Nanobody mutations against a Piscirickettsiaceae protein

The target is a dinitrogenase iron-molybdenum cofactor biosynthesis domain-containing protein from Piscirickettsiaceae.

Target sequence: MKIAFSSPNGKTLAGHAGKCPGFVVMEVKEGDVTSSLRVKLAKDQVFSQLAGPLSALPEHPLQGIDKLVTKGCGEGLVRRLASDGIEVIVTDVDTPEAFMETLTKV

Starting nanobody sequence, numbered sequentially along the chain: EVQLVESGGGLVQPGGSLTLSCAASGSISLIIVMAWYRQAPGKKRELVAGIALLGNTKYADSVKGRFTISRDNAKNSVYLQMNSLRAEDTAVYYCAVKTFKNIDGYHWGQGTLVTVSS

This is the structural model for those sequences.
């Protein structure tokens, strides 16, 4: 499972996922985080600049994500990502690490 | 809607073993915690064991070293291996899951009876 966090600075969660140029992408396998990478989008790769589904863009840096975590996302983008099987999770949690703690806390 | 199906309860002698299983189905929301609770007659429901998506576990003190919780995220399933069972382990055992969309609450199973008796 791959989770993308809207985070231009790589440290804190940001809103405006449609205009966000930077993400943290974590891969989770069998309950473990197996990678955590900063991903920068080119201007034409920012979600607001895409006319079609992410699944049609095999070279897109966020290809293959299952979830997008952000402080804010427009309804149009939520629907477009949902059509690709990508769940958008809107949260007021401040950091990717704090969000991942909710996945470790019993 | 999340639906939970428990199995594996029954009658066992003291010192015996059982494995409880629970499968979650229906809703596709991220399941962040899977847990087993139990309730004996006249007692409050208590956490027995829980396991987070990333594998972190928590056990009631009374079951540490005897019970082992595990989960299979591909099957949305949780298991409780119960060893060295004692009469005080007799209870209805409930599967519980917490999803990210309902982080402050649990979805509950119907319960499965475990009786530890000679």
């Amino acid at each position: 499972m791959k989770i993308a966090f809207s985070s231009p600075n790589g440290k804190t969660l940001a809103g405006h996922a449609g205009k966000c140029p930077g993400f943290v992408v974590m891969e989770v396998k069998e309950g473990d985080v197996t990678s955590s990478l900063r991903v920068k989008l080119a201007k034409d790769q920012v979600f607001s600049q895409l006319a079609g589904p992410l699944s049609a863009l095999p070279e897109h840096p966020l290809q293959g994500i299952d979830k997008l975590v952000t402080k804010g996302c427009g309804e149009g983008l939520v629907r477009r990502l949902a059509s690709d099987g990508i769940e958008v999770i809107v949260t007021d949690v401040d950091t990717p690490e704090a969000f991942m703690e909710t996945l470790t806390k019993v | 809607e999340v639906q939970l199906v428990e199995s594996g309860g029954g009658l066992v002698q003291p010192g015996g073993s059982l494995t409880l299983s629970c499968a979650a189905s229906g809703s596709i929301s991220l399941i962040i915690v899977m847990a087993w609770y139990r309730q004996a007659p006249g007692k409050k429901r208590e956490l027995v064991a829980g396991i987070a998506l990333l594998g972190n576990t928590k056990y009631a003190d009374s079951v540490k070293g005897r019970f082992t919780i595990s989960r299979d995220n591909a099957k949305n399933s949780v298991y409780l291996q119960m060893n060295s069972l004692r009469a005080e382990d007799t209870a209805v055992y409930y599967c519980a899951v917490k999803t990210f969309k309902n982080i402050d609450g649990y979805h509950w199973g119907q319960g499965t009876l475990v009786t530890v008796s000679s």

All structures and binding effects described here are computed predictions, not measurements.

1. In which direction does L54→T, in the binder's CDR2, shift affinity? Result: Neither; predicted affinity is about unchanged. The binder has no reliable placement on the target with either leucine or the smaller, polar threonine, and the starting design stays.

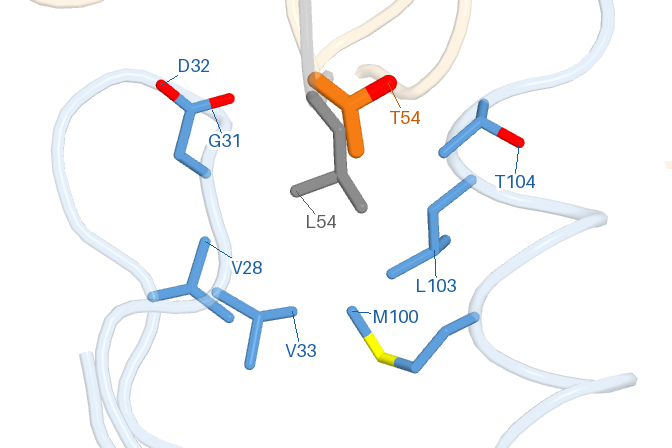
L54→T, with the old side chain gray, the new one orange, and target residues including V28, L103 and T104 blue. In every panel, a dashed line is a polar contact in that particular model; the text goes by what most predictions agree on, which may be fewer bonds.

2. Would A52→L, in CDR2, give a better binder? Result: No, a worse one is predicted, and alanine stays. Leucine may be too bulky here, but neither version docks convincingly enough for contacts to show this.

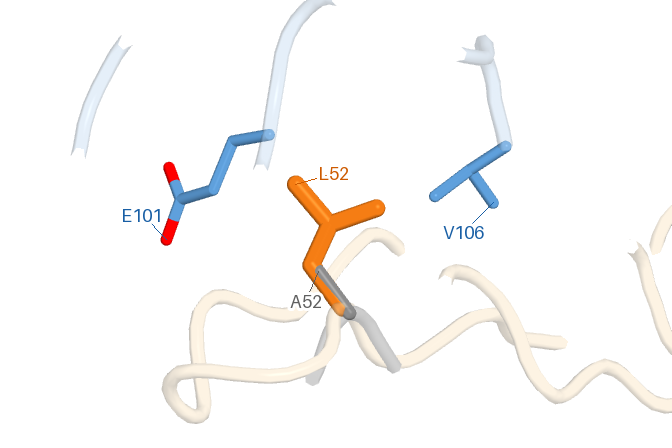
A52→L near target E101 and V106, with the old binder overlaid on the new pose.

3. Is I32→F, in CDR1, favourable for binding? Result: It is predicted to be neutral. The previously unplaced binder now rests F32 against target T102, but this aromatic contact brings no clear advantage and the mutation is not kept.

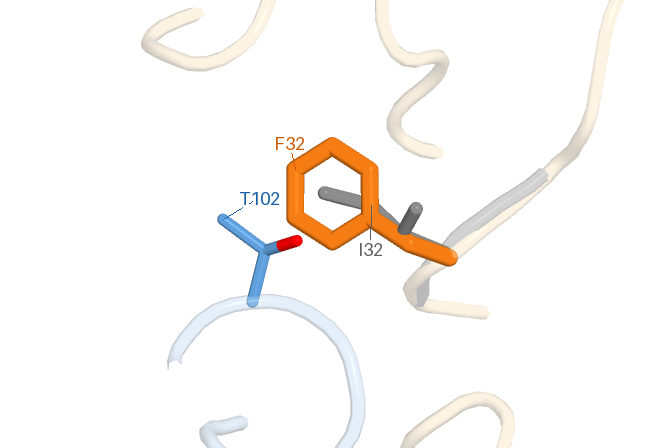
I32→F near target T102, with the old binder overlaid on the new pose.

4. How does L30→V, in CDR1, affect recognition of the target? Result: Modelled recognition looks essentially the same. Shortening this hydrophobic side chain leaves the binding geometry uncertain, and leucine stays.

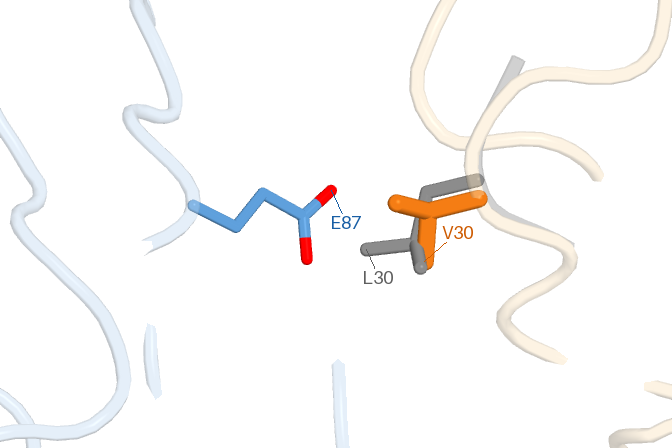
L30→V near target E87, with the old binder overlaid on the new pose.

5. Which way does F100→W, in CDR3, move affinity? Result: Neither way; expected affinity is similar. The larger aromatic ring does not settle the binder onto the target, and phenylalanine stays.

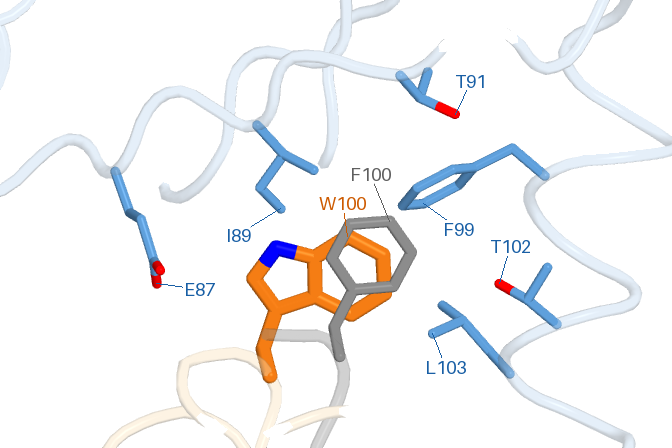
F100→W near target I89, T91, F99 and T102.

6. Would ordering I103→T, in CDR3, give a better binder? Result: No, the prediction is an equivalent one. Neither the hydrophobic nor the polar version yields trustworthy contacts, and isoleucine stays.

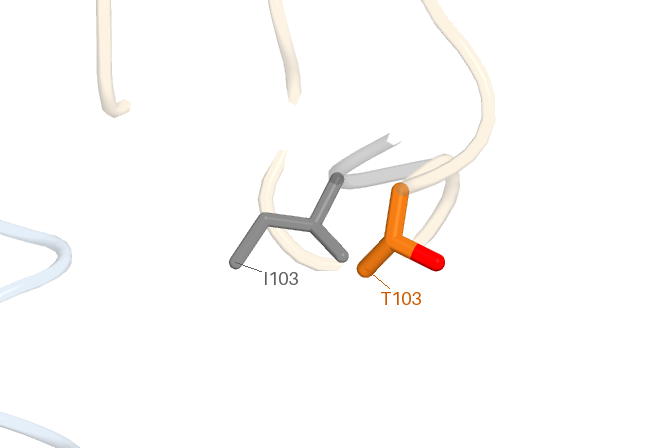
I103→T, with the old binder overlaid on the new pose and no target residue close enough to draw.

7. Could you say whether L54→K, in CDR2, is a favourable change? Result: Neutral for predicted binding. Positively charged lysine, like threonine in step 1, leaves the binder's placement unresolved and is not kept.

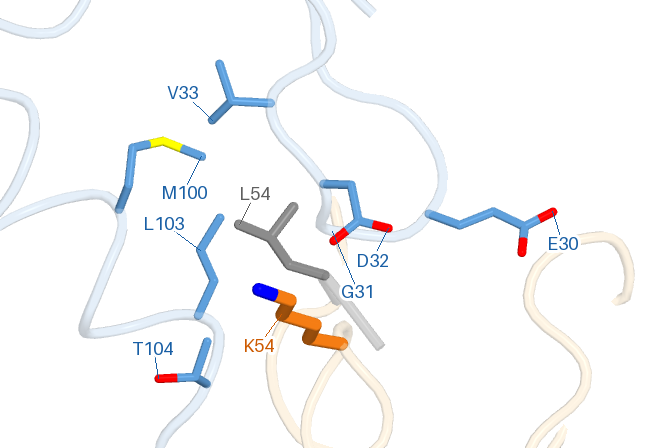
L54→K near target E30, D32, L103 and T104.

8. What does A52→Y, in CDR2, do to recognition? Result: Predicted recognition suffers. There are no dependable contacts to compare, but losses with both leucine and tyrosine suggest limited room here. The starting sequence remains the best design so far.

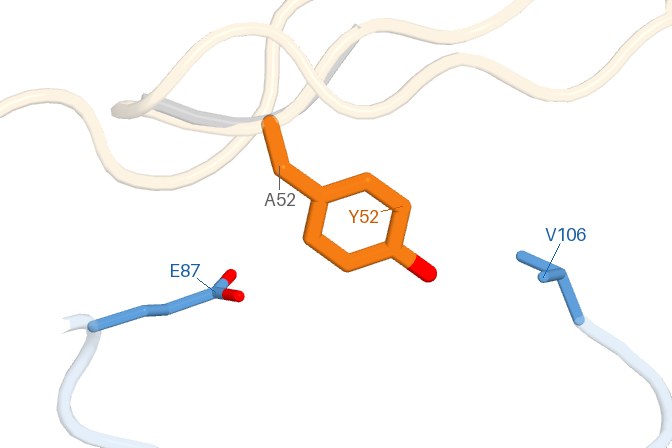
A52→Y near target E87 and V106, with the old binder overlaid on the new pose.

9. In which direction does L53→Y, in CDR2, shift affinity? Result: Upward; predicted affinity rises greatly. The previously unplaced binder now has a defined pose, with Y53 lying against target M1, K67 and L103 and forming a backbone-to-backbone hydrogen bond with that leucine. The broad ring plausibly covers the nonpolar parts of these side chains and helps align the backbones. This mutation is carried forward.

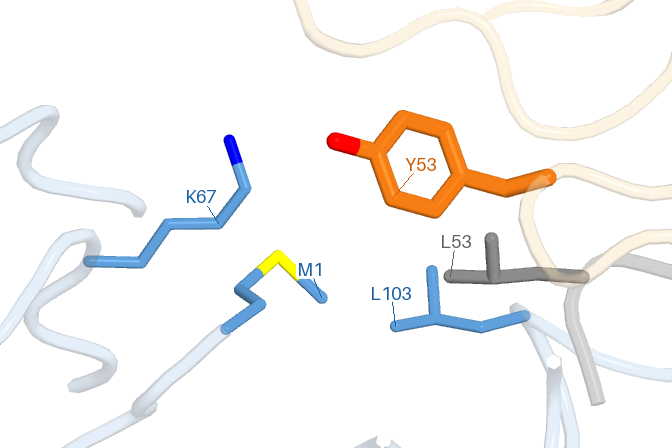
L53→Y near target M1, K67 and L103.

10. Would I51→L, in CDR2, improve on the best design so far? Result: No, it gives a worse predicted binder and is dropped. Binder I51 only grazes target V106, yet with leucine the pose becomes uncertain. Isoleucine's shape may matter for supporting the loop itself.

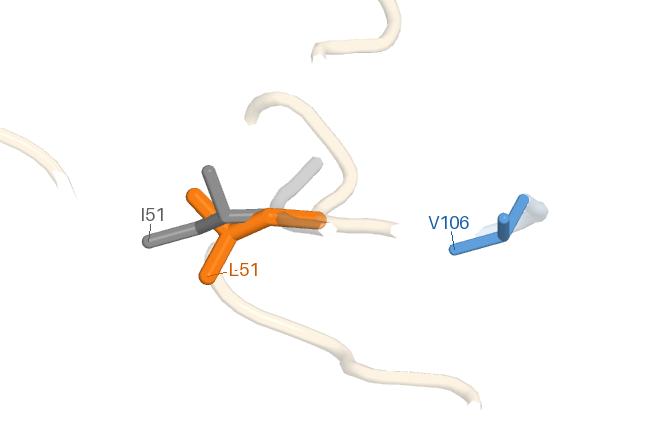
I51→L near target V106.

11. Is F100→Y, in CDR3, a favourable change? Result: Neither favourable nor harmful to computed binding. Binder F100 sits against target I89, T91, F99 and T102. Tyrosine hydrogen-bonds to target T91 and touches T91, V93 and F99, but gives up I89 and T102. The gains and losses may cancel, and phenylalanine stays.

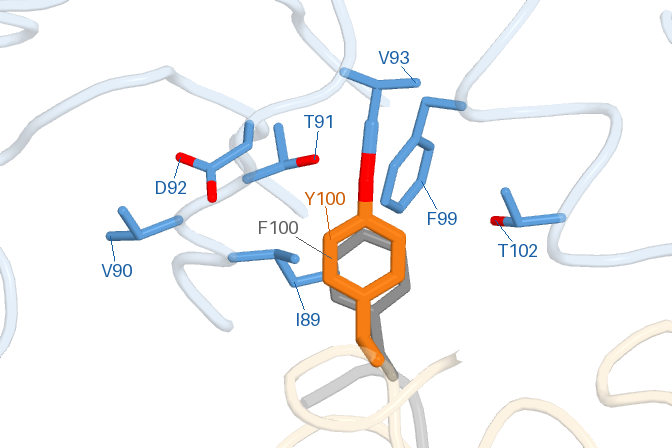
F100→Y near target I89, T91, V93, F99 and T102.

12. How does L54→G, in CDR2, affect recognition? Result: Predicted recognition suffers badly. Binder L54 nestles against target V28, L103 and T104, with a backbone hydrogen bond to L103, whereas the glycine version has no reliable placement. Lost hydrophobic contact and a more flexible backbone could both contribute. Leucine stays.

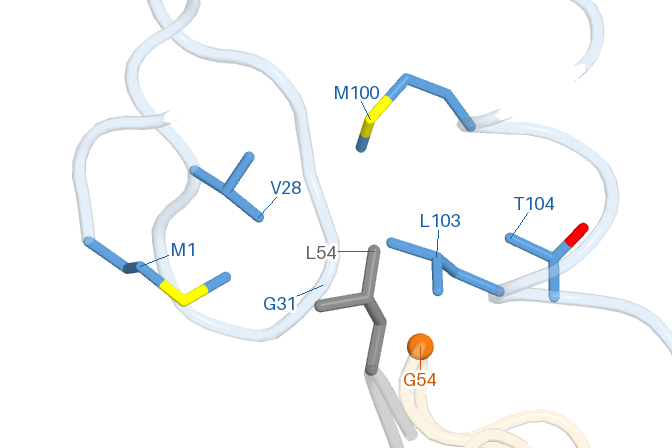
L54→G near target V28, L103 and T104.

13. Which way does I51→R, in CDR2, move affinity? Result: Downward; affinity is expected to drop. Arginine, like isoleucine, only brushes target V106, while binder I32 gains contact with target L103. These contacts do not explain the loss, and isoleucine stays.

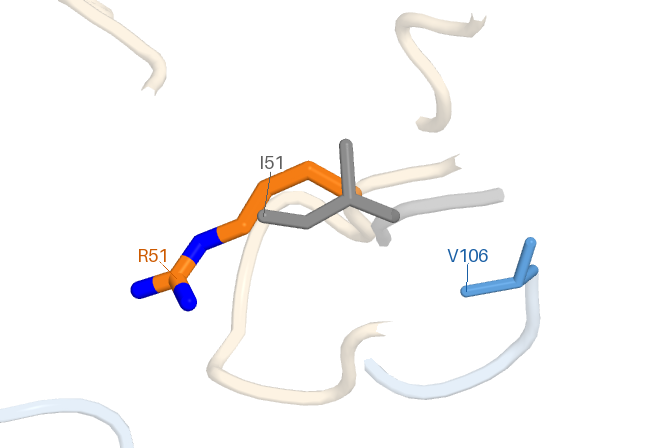
I51→R near target V106.

14. Would ordering L54→A, in CDR2, give a better binder? Result: No, a worse one is predicted. Alanine keeps the backbone hydrogen bond to target L103 and touches G31 and T104, but loses leucine's packing against V28 and L103. Once the binder is docked, that hydrophobic reach appears to matter, and leucine stays.

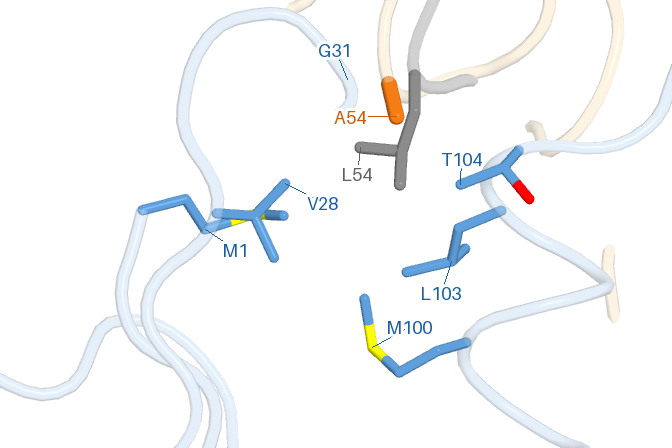
L54→A near target V28, G31, L103 and T104.

15. Is I51→Y, in CDR2, favourable for binding? Result: No, it is predicted to be unfavourable and is dropped. Contact with target V106 remains marginal. Binder I32 and framework residue L47 gain contacts with target L103 and V106 respectively, while binder N56 loses target T104. With all three replacements faring worse, I51 may help hold CDR2 in shape.

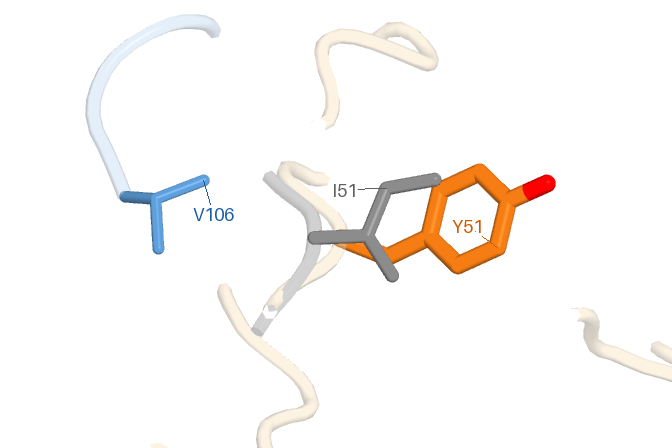
I51→Y near target V106.

16. What does I103→R, in CDR3, do to recognition? Result: Modelled recognition improves. Binder I103 makes no consistent target contact, whereas arginine forms a salt bridge with D92 in a target loop. Its length and positive charge, both missing from threonine in step 6, probably account for the gain. This mutation is carried forward.

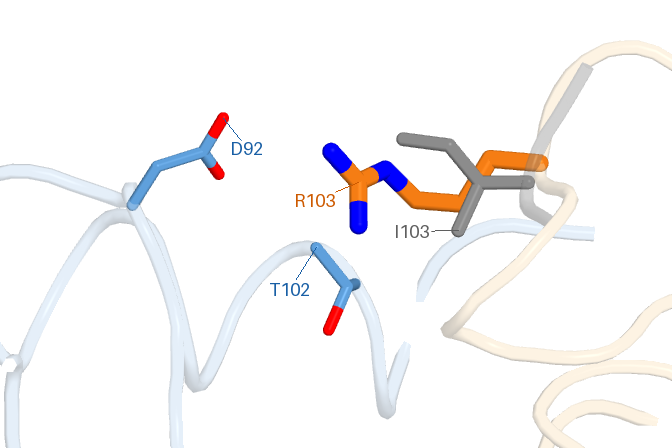
I103→R near target D92 and T102.

17. In which direction does N56→G, in CDR2, shift affinity? Result: Neither; computed affinity is about the same. Binder N56 leans on target T104, while glycine only skims T104 and V106. The asparagine contact seems to contribute little, but the best design so far stands.

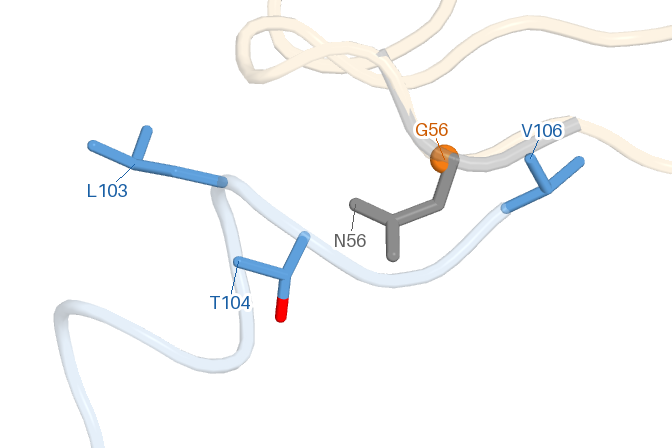
N56→G near target L103, T104 and V106.

18. Would F100→Q, in CDR3, give a better binder? Result: Yes, a better one is predicted. Phenylalanine lies against target I89, T91, F99 and T102; glutamine gives up I89, keeps F99 and hydrogen-bonds to both threonines. Its flexible amide may suit this pair of hydroxyls better than an aromatic ring does, since even tyrosine bonds to only one. This mutation is carried forward.

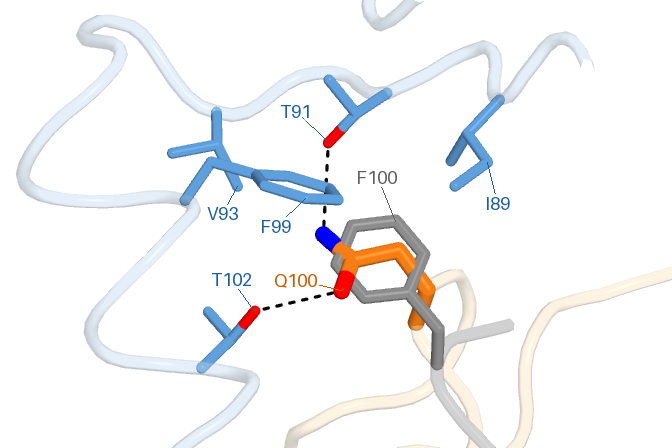
F100→Q near target I89, T91, F99 and T102.

The best design overall combines L53→Y, I103→R and F100→Q, and is predicted to bind far better than the start, with a confidently modelled interface.

Final sequence: EVQLVESGGGLVQPGGSLTLSCAASGSISLIIVMAWYRQAPGKKRELVAGIAYLGNTKYADSVKGRFTISRDNAKNSVYLQMNSLRAEDTAVYYCAVKTQKNRDGYHWGQGTLVTVSS

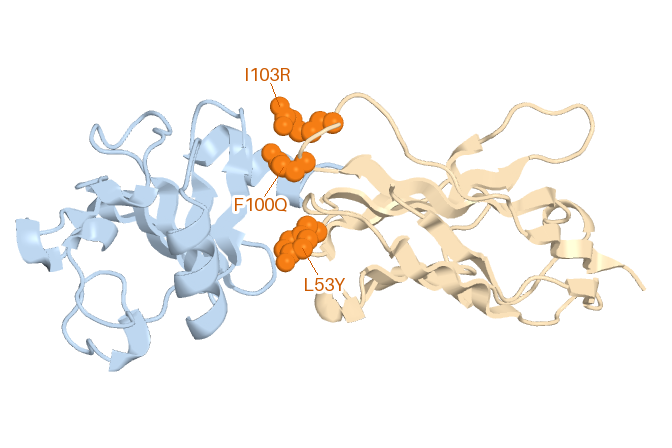
The final complex, with the target pale blue, the binder pale orange, and the changed binder side chains Y53, Q100 and R103 as orange spheres.

The predictions favour a binder whose CDR2 grips the end of the target's C-terminal helix. At binder position 53 they favour tyrosine, which in the final model rests against target K67 and L103 and hydrogen-bonds to K67. At position 54 they favour hydrophobic leucine, long enough to reach target V28 and L103. Both residues also hydrogen-bond through their backbones to the backbone of target L103. Around them, binder A52 and N56 meet target T104, and binder V33 and K58 meet target V106.

In CDR3, the predictions favour polar side chains with matching partners: glutamine at position 100 to bridge target T91 and T102, and arginine at position 103 to pair with target D92 while lying against T102. Larger aromatic side chains at binder position 100 bring no predicted gain.

The changes to avoid, according to the predictions, are shrinking binder L54 to alanine or especially glycine, putting a bulky residue in place of A52 (tried only before the pose is defined), and replacing I51, where even leucine is unfavourable although the position makes little contact with the target.